# Designing a minibinder against a Bacillus DUF4878 protein

The surface covered by this binder was a set of strands and their neighbouring loops on a DUF4878 domain-containing protein from Bacillus. It mixed exposed hydrophobic side chains with polar and charged ones.

Target sequence: MGKLSKKKYGVLTCMVFALGISGCGVEKKKEDENAKAKKEVEKVISDQVKAFNQKDTDAYMKTYSKDIFVYDAIKEENENLLDEYDVKITIDRMKVLSINDKYATIEAKTTAKNKDKSVEYTDNVVKTRFVLEKEKDKWVITSQGMLTAETLDGESLLKERTKKES

Starting 88-residue binder: MSEKAEQLKKIIEHIKKKGFSPSIGYNLENNFPELFDISSEPPPNADTKEYRKQVRAKLEAVLDNLDPDDPDVKELRKEVEELFKDLD

The two are predicted to dock like this:
Amino acid sequence: MGKLSKKKYGVLTCMVFALGISGCGVEKKKEDENAKAKKEVEKVISDQVKAFNQKDTDAYMKTYSKDIFVYDAIKEENENLLDEYDVKITIDRMKVLSINDKYATIEAKTTAKNKDKSVEYTDNVVKTRFVLEKEKDKWVITSQGMLTAETLDGESLLKERTKKES
Amino acid sequence: MSEKAEQLKKIIEHIKKKGFSPSIGYNLENNFPELFDISSEPPPNADTKEYRKQVRAKLEAVLDNLDPDDPDVKELRKEVEELFKDLD
């Protein structure tokens, strides 16, 4: 039982958490003076996905603040995922929800597919909300939470959390 | 110290060291999913008293869900009281 659960949800573990479905609260604020910062924040997420696909754990971890208190857990889960599978992630879309010169919130929808056909893996689509903060003129991730996770057929992989509220 | 109390202590220390940011509320929601849903509203301006009151309420909700007789929990409650003593 534990082996199948671990293999099925490896990507979810790498993203580290966390549940609660209620919608994004998207609001269009005019932050044209923040247009450069928006591109920089989007680049952090793109660089993270690129580092993941290149199996470059050091580059992957550089997208996170070293002060994120799950830092070691994120690194370990990334290393475990890379050992067990050959997953490639693509970014389906990104949307900056809020941004100023200190903070940003961005949502990304990504698809993960395992290329190693000798192991069982559930290909999935996840939506993740990130908070980034500027540390010494560099944007780094300081929080992330998985909003949804679905199979390619649209079945939710996050059912366990909603059941616990009863 | 319990795992949840240790997580709470790290969040409190982060606030003391770096101040308030939108990530504080999000980290509380993400680390205590049994207590909080992820907010559907846009992140608030972290520089406001309103946001700081929301953070205090979340910290207190976590403490209220821990063993009140645990000396670590009692110490953390005092730290939260000190952290927010000048809110009003």

The starting binder's first helix lay against target D67 and F69, its second crossed target R129, V131 and S143, and loops flanked that second helix. All structures and binding outcomes here were computed, not measured. Each variant was made from, and compared with, the working design, the best so far.

## Y26Q/D37A/I38Y

Binder Y26, in helix 2, hydrogen-bonded to target R129 and packed against it and V131. In the following loop, D37 had no stable contact and I38 rested on target L147.

With these swaps, the target was predicted to be engaged better, and this became the working design. The pose shifted: Q26 hydrogen-bonded to target S143 and the R129 backbone, A37 met target K163, and Y38 grazed target R161, while hydrogen bonds to target E133 disappeared. Glutamine's amide may suit the strands' polar groups, but no swap was isolated.

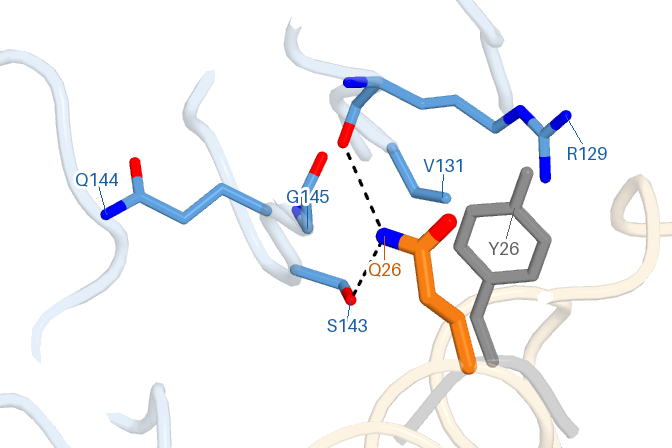
Y26Q near target R129, V131 and S143, with the old side chain gray, the new one orange and target residues blue. Throughout, dashed lines are the polar contacts of just the one model drawn; the description keeps to bonds found in a majority of the models.

## F20A/E41K

Binder F20, between the first two helices, hydrogen-bonded through its backbone to target Y103. Loop residue E41 lay against target L97 and R129.

The pair sharply reduced predicted binding and left no reliable pose. Removing the ring or placing a positive charge near target R129 could each have contributed.

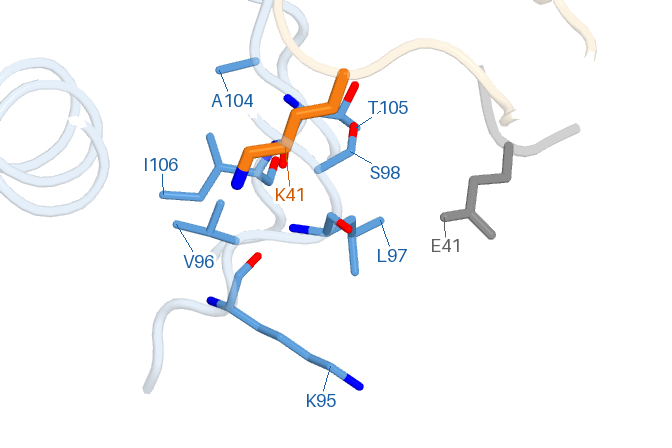
E41K near target L97, S98 and T105.

## K17M/F20L

Binder K17, in helix 1, formed a salt bridge with target D67, and F20 made its backbone bond to target Y103.

These swaps pushed predicted binding steeply downward, with no dependable pose. Methionine cannot form a salt bridge, but its effect could not be separated from leucine's.

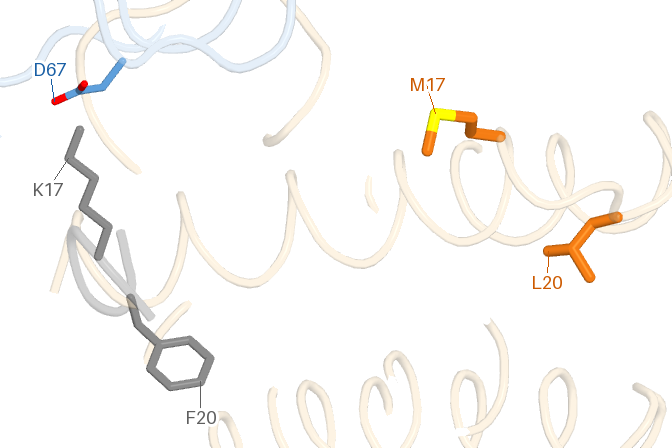
K17M/F20L with target D67.

## H14K

Binder H14, in helix 1, packed against target D67 and hydrogen-bonded to its backbone.

Predicted affinity fell greatly, and the pose became uncertain. Although lysine might seem to suit an aspartate, histidine's ring geometry probably mattered more than charge.

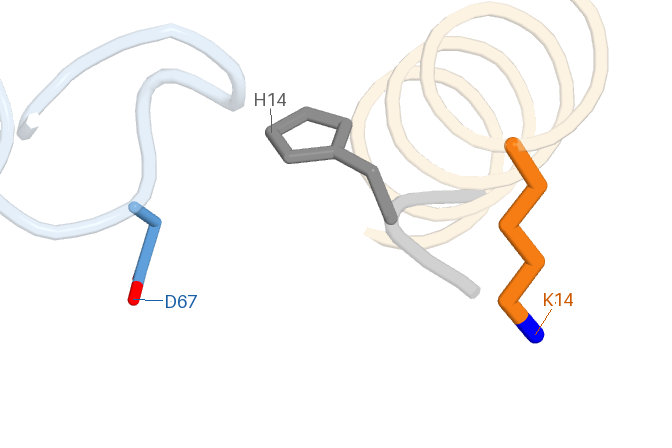
H14K beside target D67.

## K10T/Q26K/N65I

Binder K10 leaned on target F69, and Q26 bonded to target S143 and the R129 backbone. N65, in helix 3, had no lasting contact.

The modelled complex bound far less tightly and lacked a credible pose. Lysine at 26 may have been repelled by target R129, though it was not tested alone.

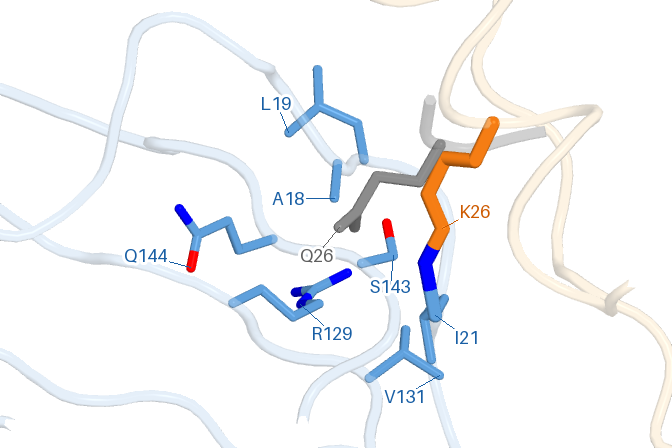
Q26K with target R129, V131 and S143.

## F20M/S23V

Binder F20 made its backbone bond to target Y103, while S23, early in helix 2, sat against target V131 and T142.

This variant was predicted to engage the target much worse, with no trustworthy pose. Branched valine may have crowded the contact, or methionine may have replaced the ring poorly.

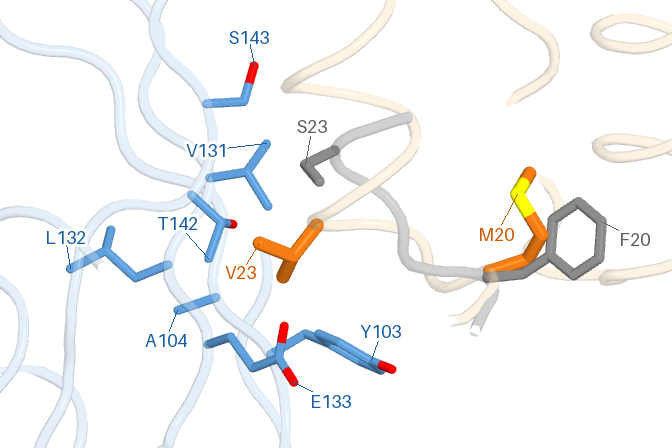
S23V/F20M near target Y103, V131 and T142.

## Q26R/N31G/E34R

In helix 2, binder Q26 bonded to target R129 and S143, and N31 touched target F69. Loop residue E34 brushed target T162 and K164.

The swaps greatly weakened predicted binding, and no clear pose emerged. Both arginines added positive charge near basic target residues, and glycine can loosen a helix, so several causes were plausible.

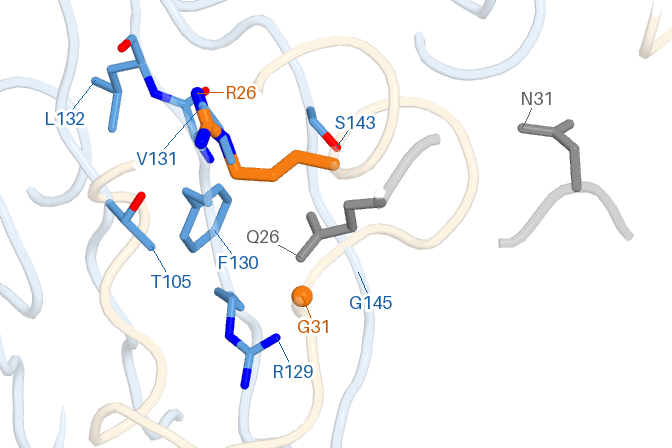
Q26R/N31G near target R129, V131 and S143.

## S23L/S40Q

Binder S23 packed against target V131 and T142, and the loop backbone at S40 hydrogen-bonded to target R129.

Predicted binding moved downward, without a reliable pose. Leucine may have been too bulky at 23, although S40Q remained a possible cause.

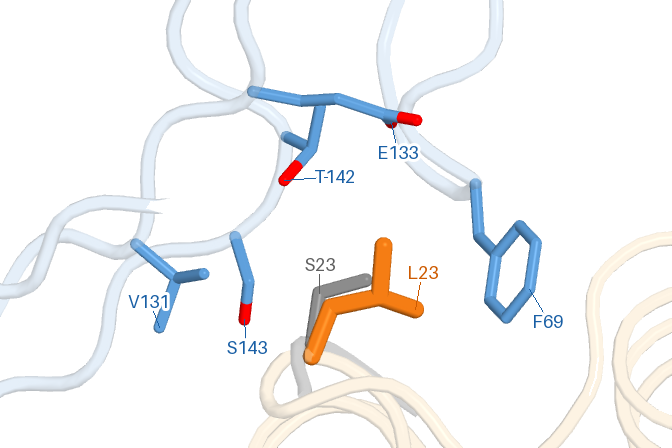
S23L near target V131, E133 and T142.

## N30Y

Binder N30, in helix 2, hydrogen-bonded to the backbone of target Q144.

Predicted affinity went down, and the placement became doubtful. Tyrosine probably could not reproduce the short amide's reach to that backbone.

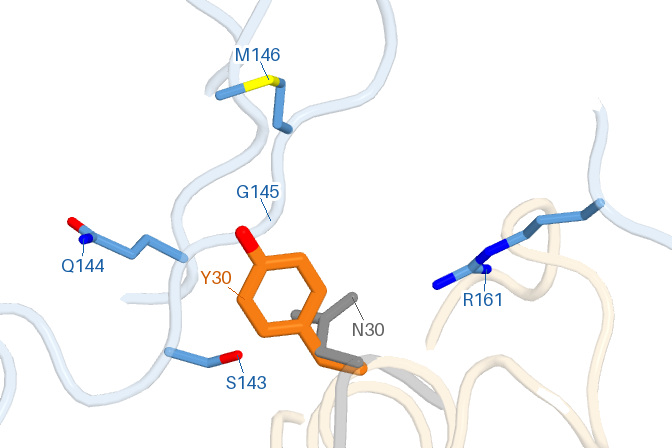
N30Y near target Q144, G145 and M146.

## S23R/N31L/E41D

Binder S23 contacted target V131 and T142, N31 contacted target F69, and E41 contacted target L97 and R129.

The complex was predicted to bind far less tightly and had no convincing pose. Crowding at 23 was again plausible, but the other swaps confounded that reading.

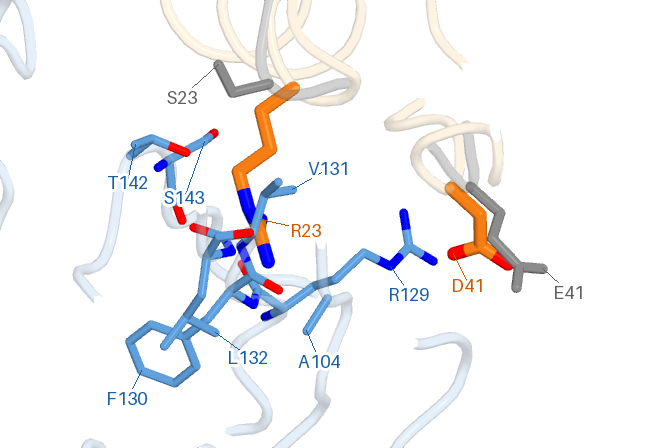
S23R/E41D near target R129, V131 and T142.

## F20L

This swap alone changed binder F20, whose backbone bonded to target Y103.

With leucine in place, modelled engagement was much worse and the pose unresolved. F20L was therefore enough to account for the K17M/F20L result. Since leucine can make the same backbone bond, the ring may have served to shape the binder's loop.

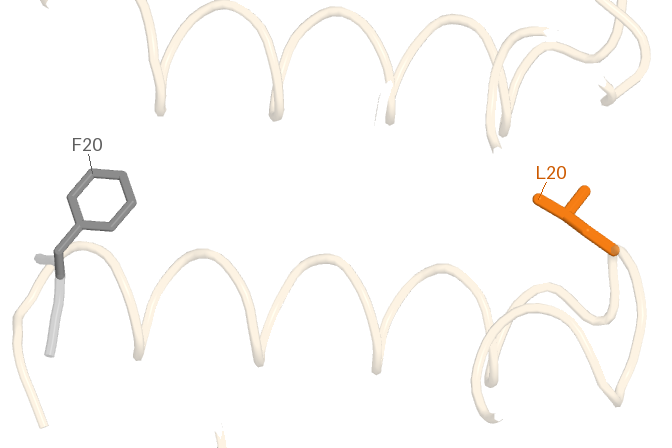
F20L, with no target residue close enough to draw.

## S23A/Y38Q

Binder S23 sat on target V131 and T142, while Y38 only skimmed target R161.

The pair left predicted binding about as it was and was not kept. A23 preserved the packing, and Q38 made no stable contact. Small size seemed more important than the hydroxyl at 23, and Y38 apparently contributed little in this design.

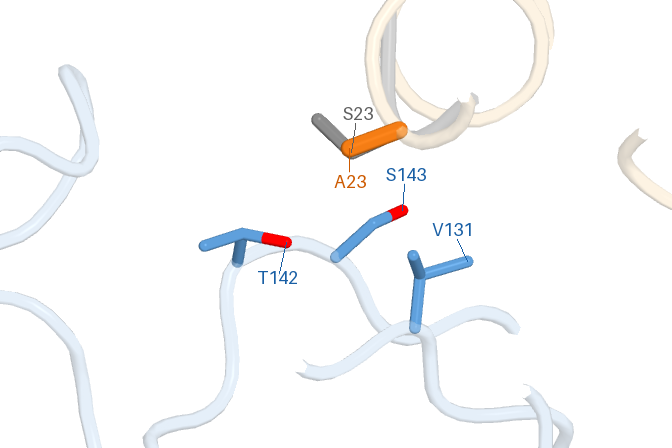
S23A beside target V131, T142 and S143.

## F20W

Binder F20 contacted the target through its backbone bond to Y103.

Tryptophan pushed predicted binding strongly upward, giving a new working design. The backbone bond persisted. Binder S21 gained a hydrogen bond to target E133, and P22 and Y38 gained packing on target V131 and G145, respectively, while E41 and P42 lost contacts. The larger ring probably acted indirectly by bracing the loop, consistent with the losses in variants carrying alanine, leucine or methionine here.

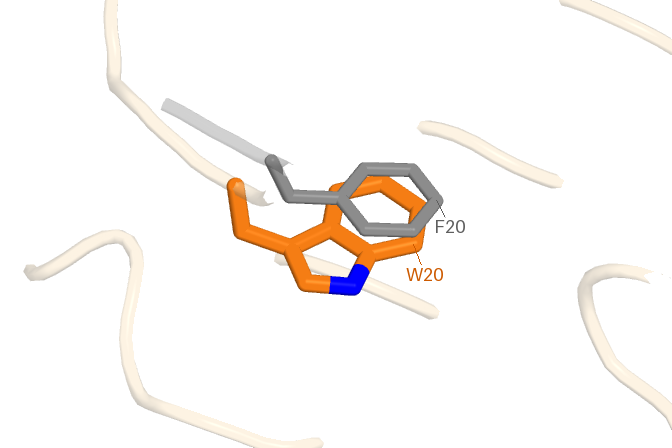
F20W, with no target residue near enough to show.

## A37N/K58R

Binder A37 shared a backbone-to-backbone hydrogen bond with target K164. K58, in helix 3, grazed target S166.

Predicted affinity stayed about the same, and the working design stood. N37 and the E34 backbone bonded to target T162, while R58 had no stable contact. One set of peripheral contacts seemingly replaced another.

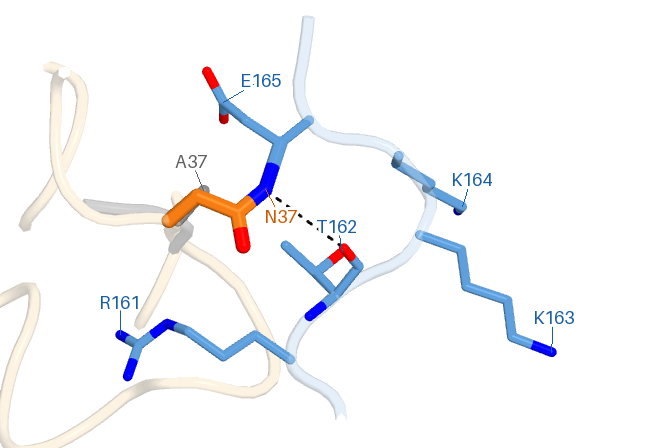
A37N near target T162, K163 and K164.

## L35H/F36Q/Y38W

In the long loop, binder L35 brushed target T162, and F36 made a backbone bond to target R161 and packed on S166. Y38 lay against target G145, L147 and R161.

The modelled complex bound far less tightly. H35 and W38 had no lasting contacts, Q36 merely grazed target E165, and Q26 rearranged its bonds. Together the swaps apparently loosened the loop's hold.

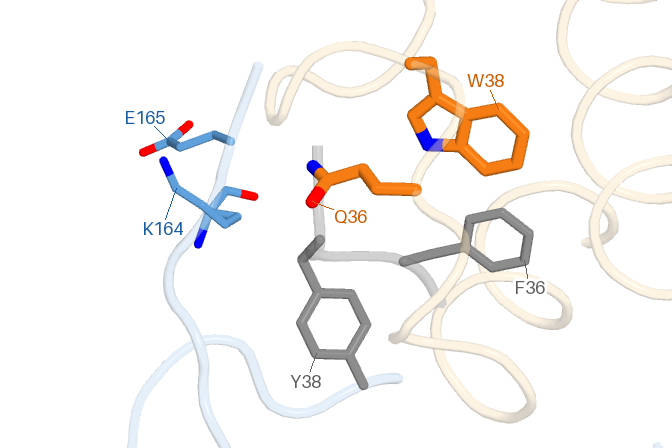
Y38W/F36Q with target K164 and E165.

## E34D/S40N

Binder loop residues E34 and S40 lightly touched target T162 and E165, respectively.

The target was predicted to be engaged better, and both swaps entered the working design. D34 still grazed target T162, and N40 grazed target R129. Elsewhere, binder E29 gained a salt bridge and Q26 a hydrogen bond to target R129, while A46 left target Y103. The swaps' own contacts did not explain the gain, which may have come from repositioning neighbours.

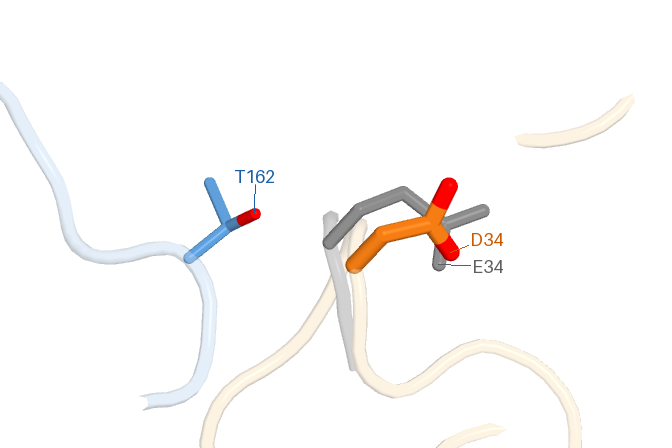
E34D beside target T162.

## F36S/P43F

The backbone of binder F36 bonded to target R161, and P43, further along the loop, packed on target T105.

The pair greatly reduced predicted binding. The pose shifted, S36 lost contact and F43 only brushed target S98. Binder H14 and E29 also lost hydrogen bonds. The ring at 36 or the rigid proline may have organised the loop.

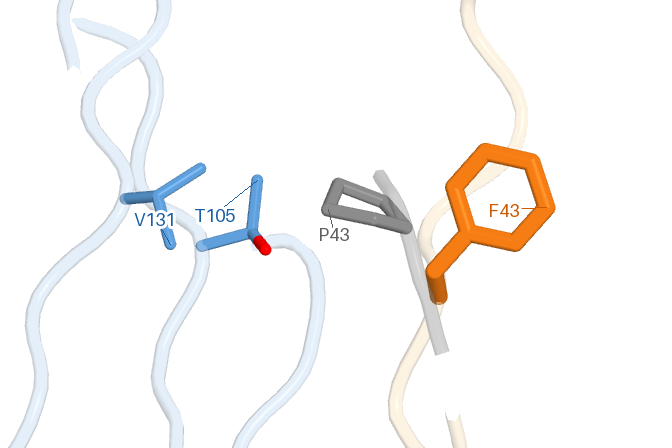
P43F near target T105 and V131.

## The resulting design

The best design carried F20W/Y26Q/E34D/D37A/I38Y/S40N. It was predicted to bind far better than the start, with a confidently modelled interface.

Final sequence: MSEKAEQLKKIIEHIKKKGWSPSIGQNLENNFPDLFAYSNEPPPNADTKEYRKQVRAKLEAVLDNLDPDDPDVKELRKEVEELFKDLD

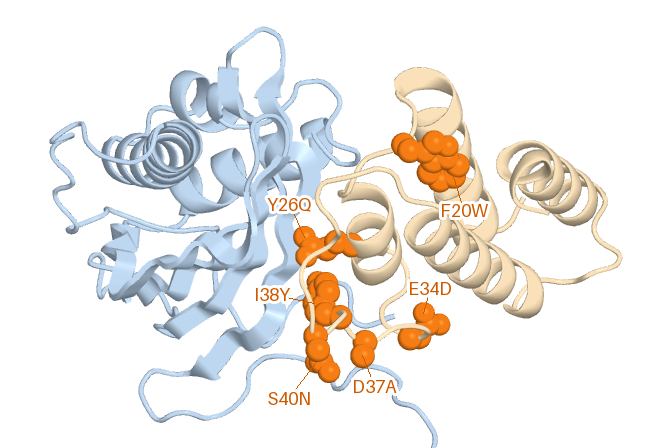
The final complex, target pale blue and binder pale orange, with side chains that differ from the start as orange spheres.

## What this target wants from a binder

The predictions favored a polar helix across the target's strands: a small residue at binder position 23 against target T142, amides at 26, 27 and 30 for target R129, S143 and Q144, and glutamate at 29 for target R129. On helix 1, they favored histidine at 14 beside target D67, with K18 supplying a salt bridge and K10 and I11 covering target F69.

In the binder's loops, they favored a large aromatic at 20, with tryptophan the best tried. Less directly, they supported keeping F36 and Y38 near target R161 and the prolines at 42 and 43 on target T105.

Single swaps argued against lysine at 14, leucine at 20 and tyrosine at 30. Combined swaps suggested, less firmly, avoiding bulk at 23, positive charge near target R129 and loss of the ring at 36.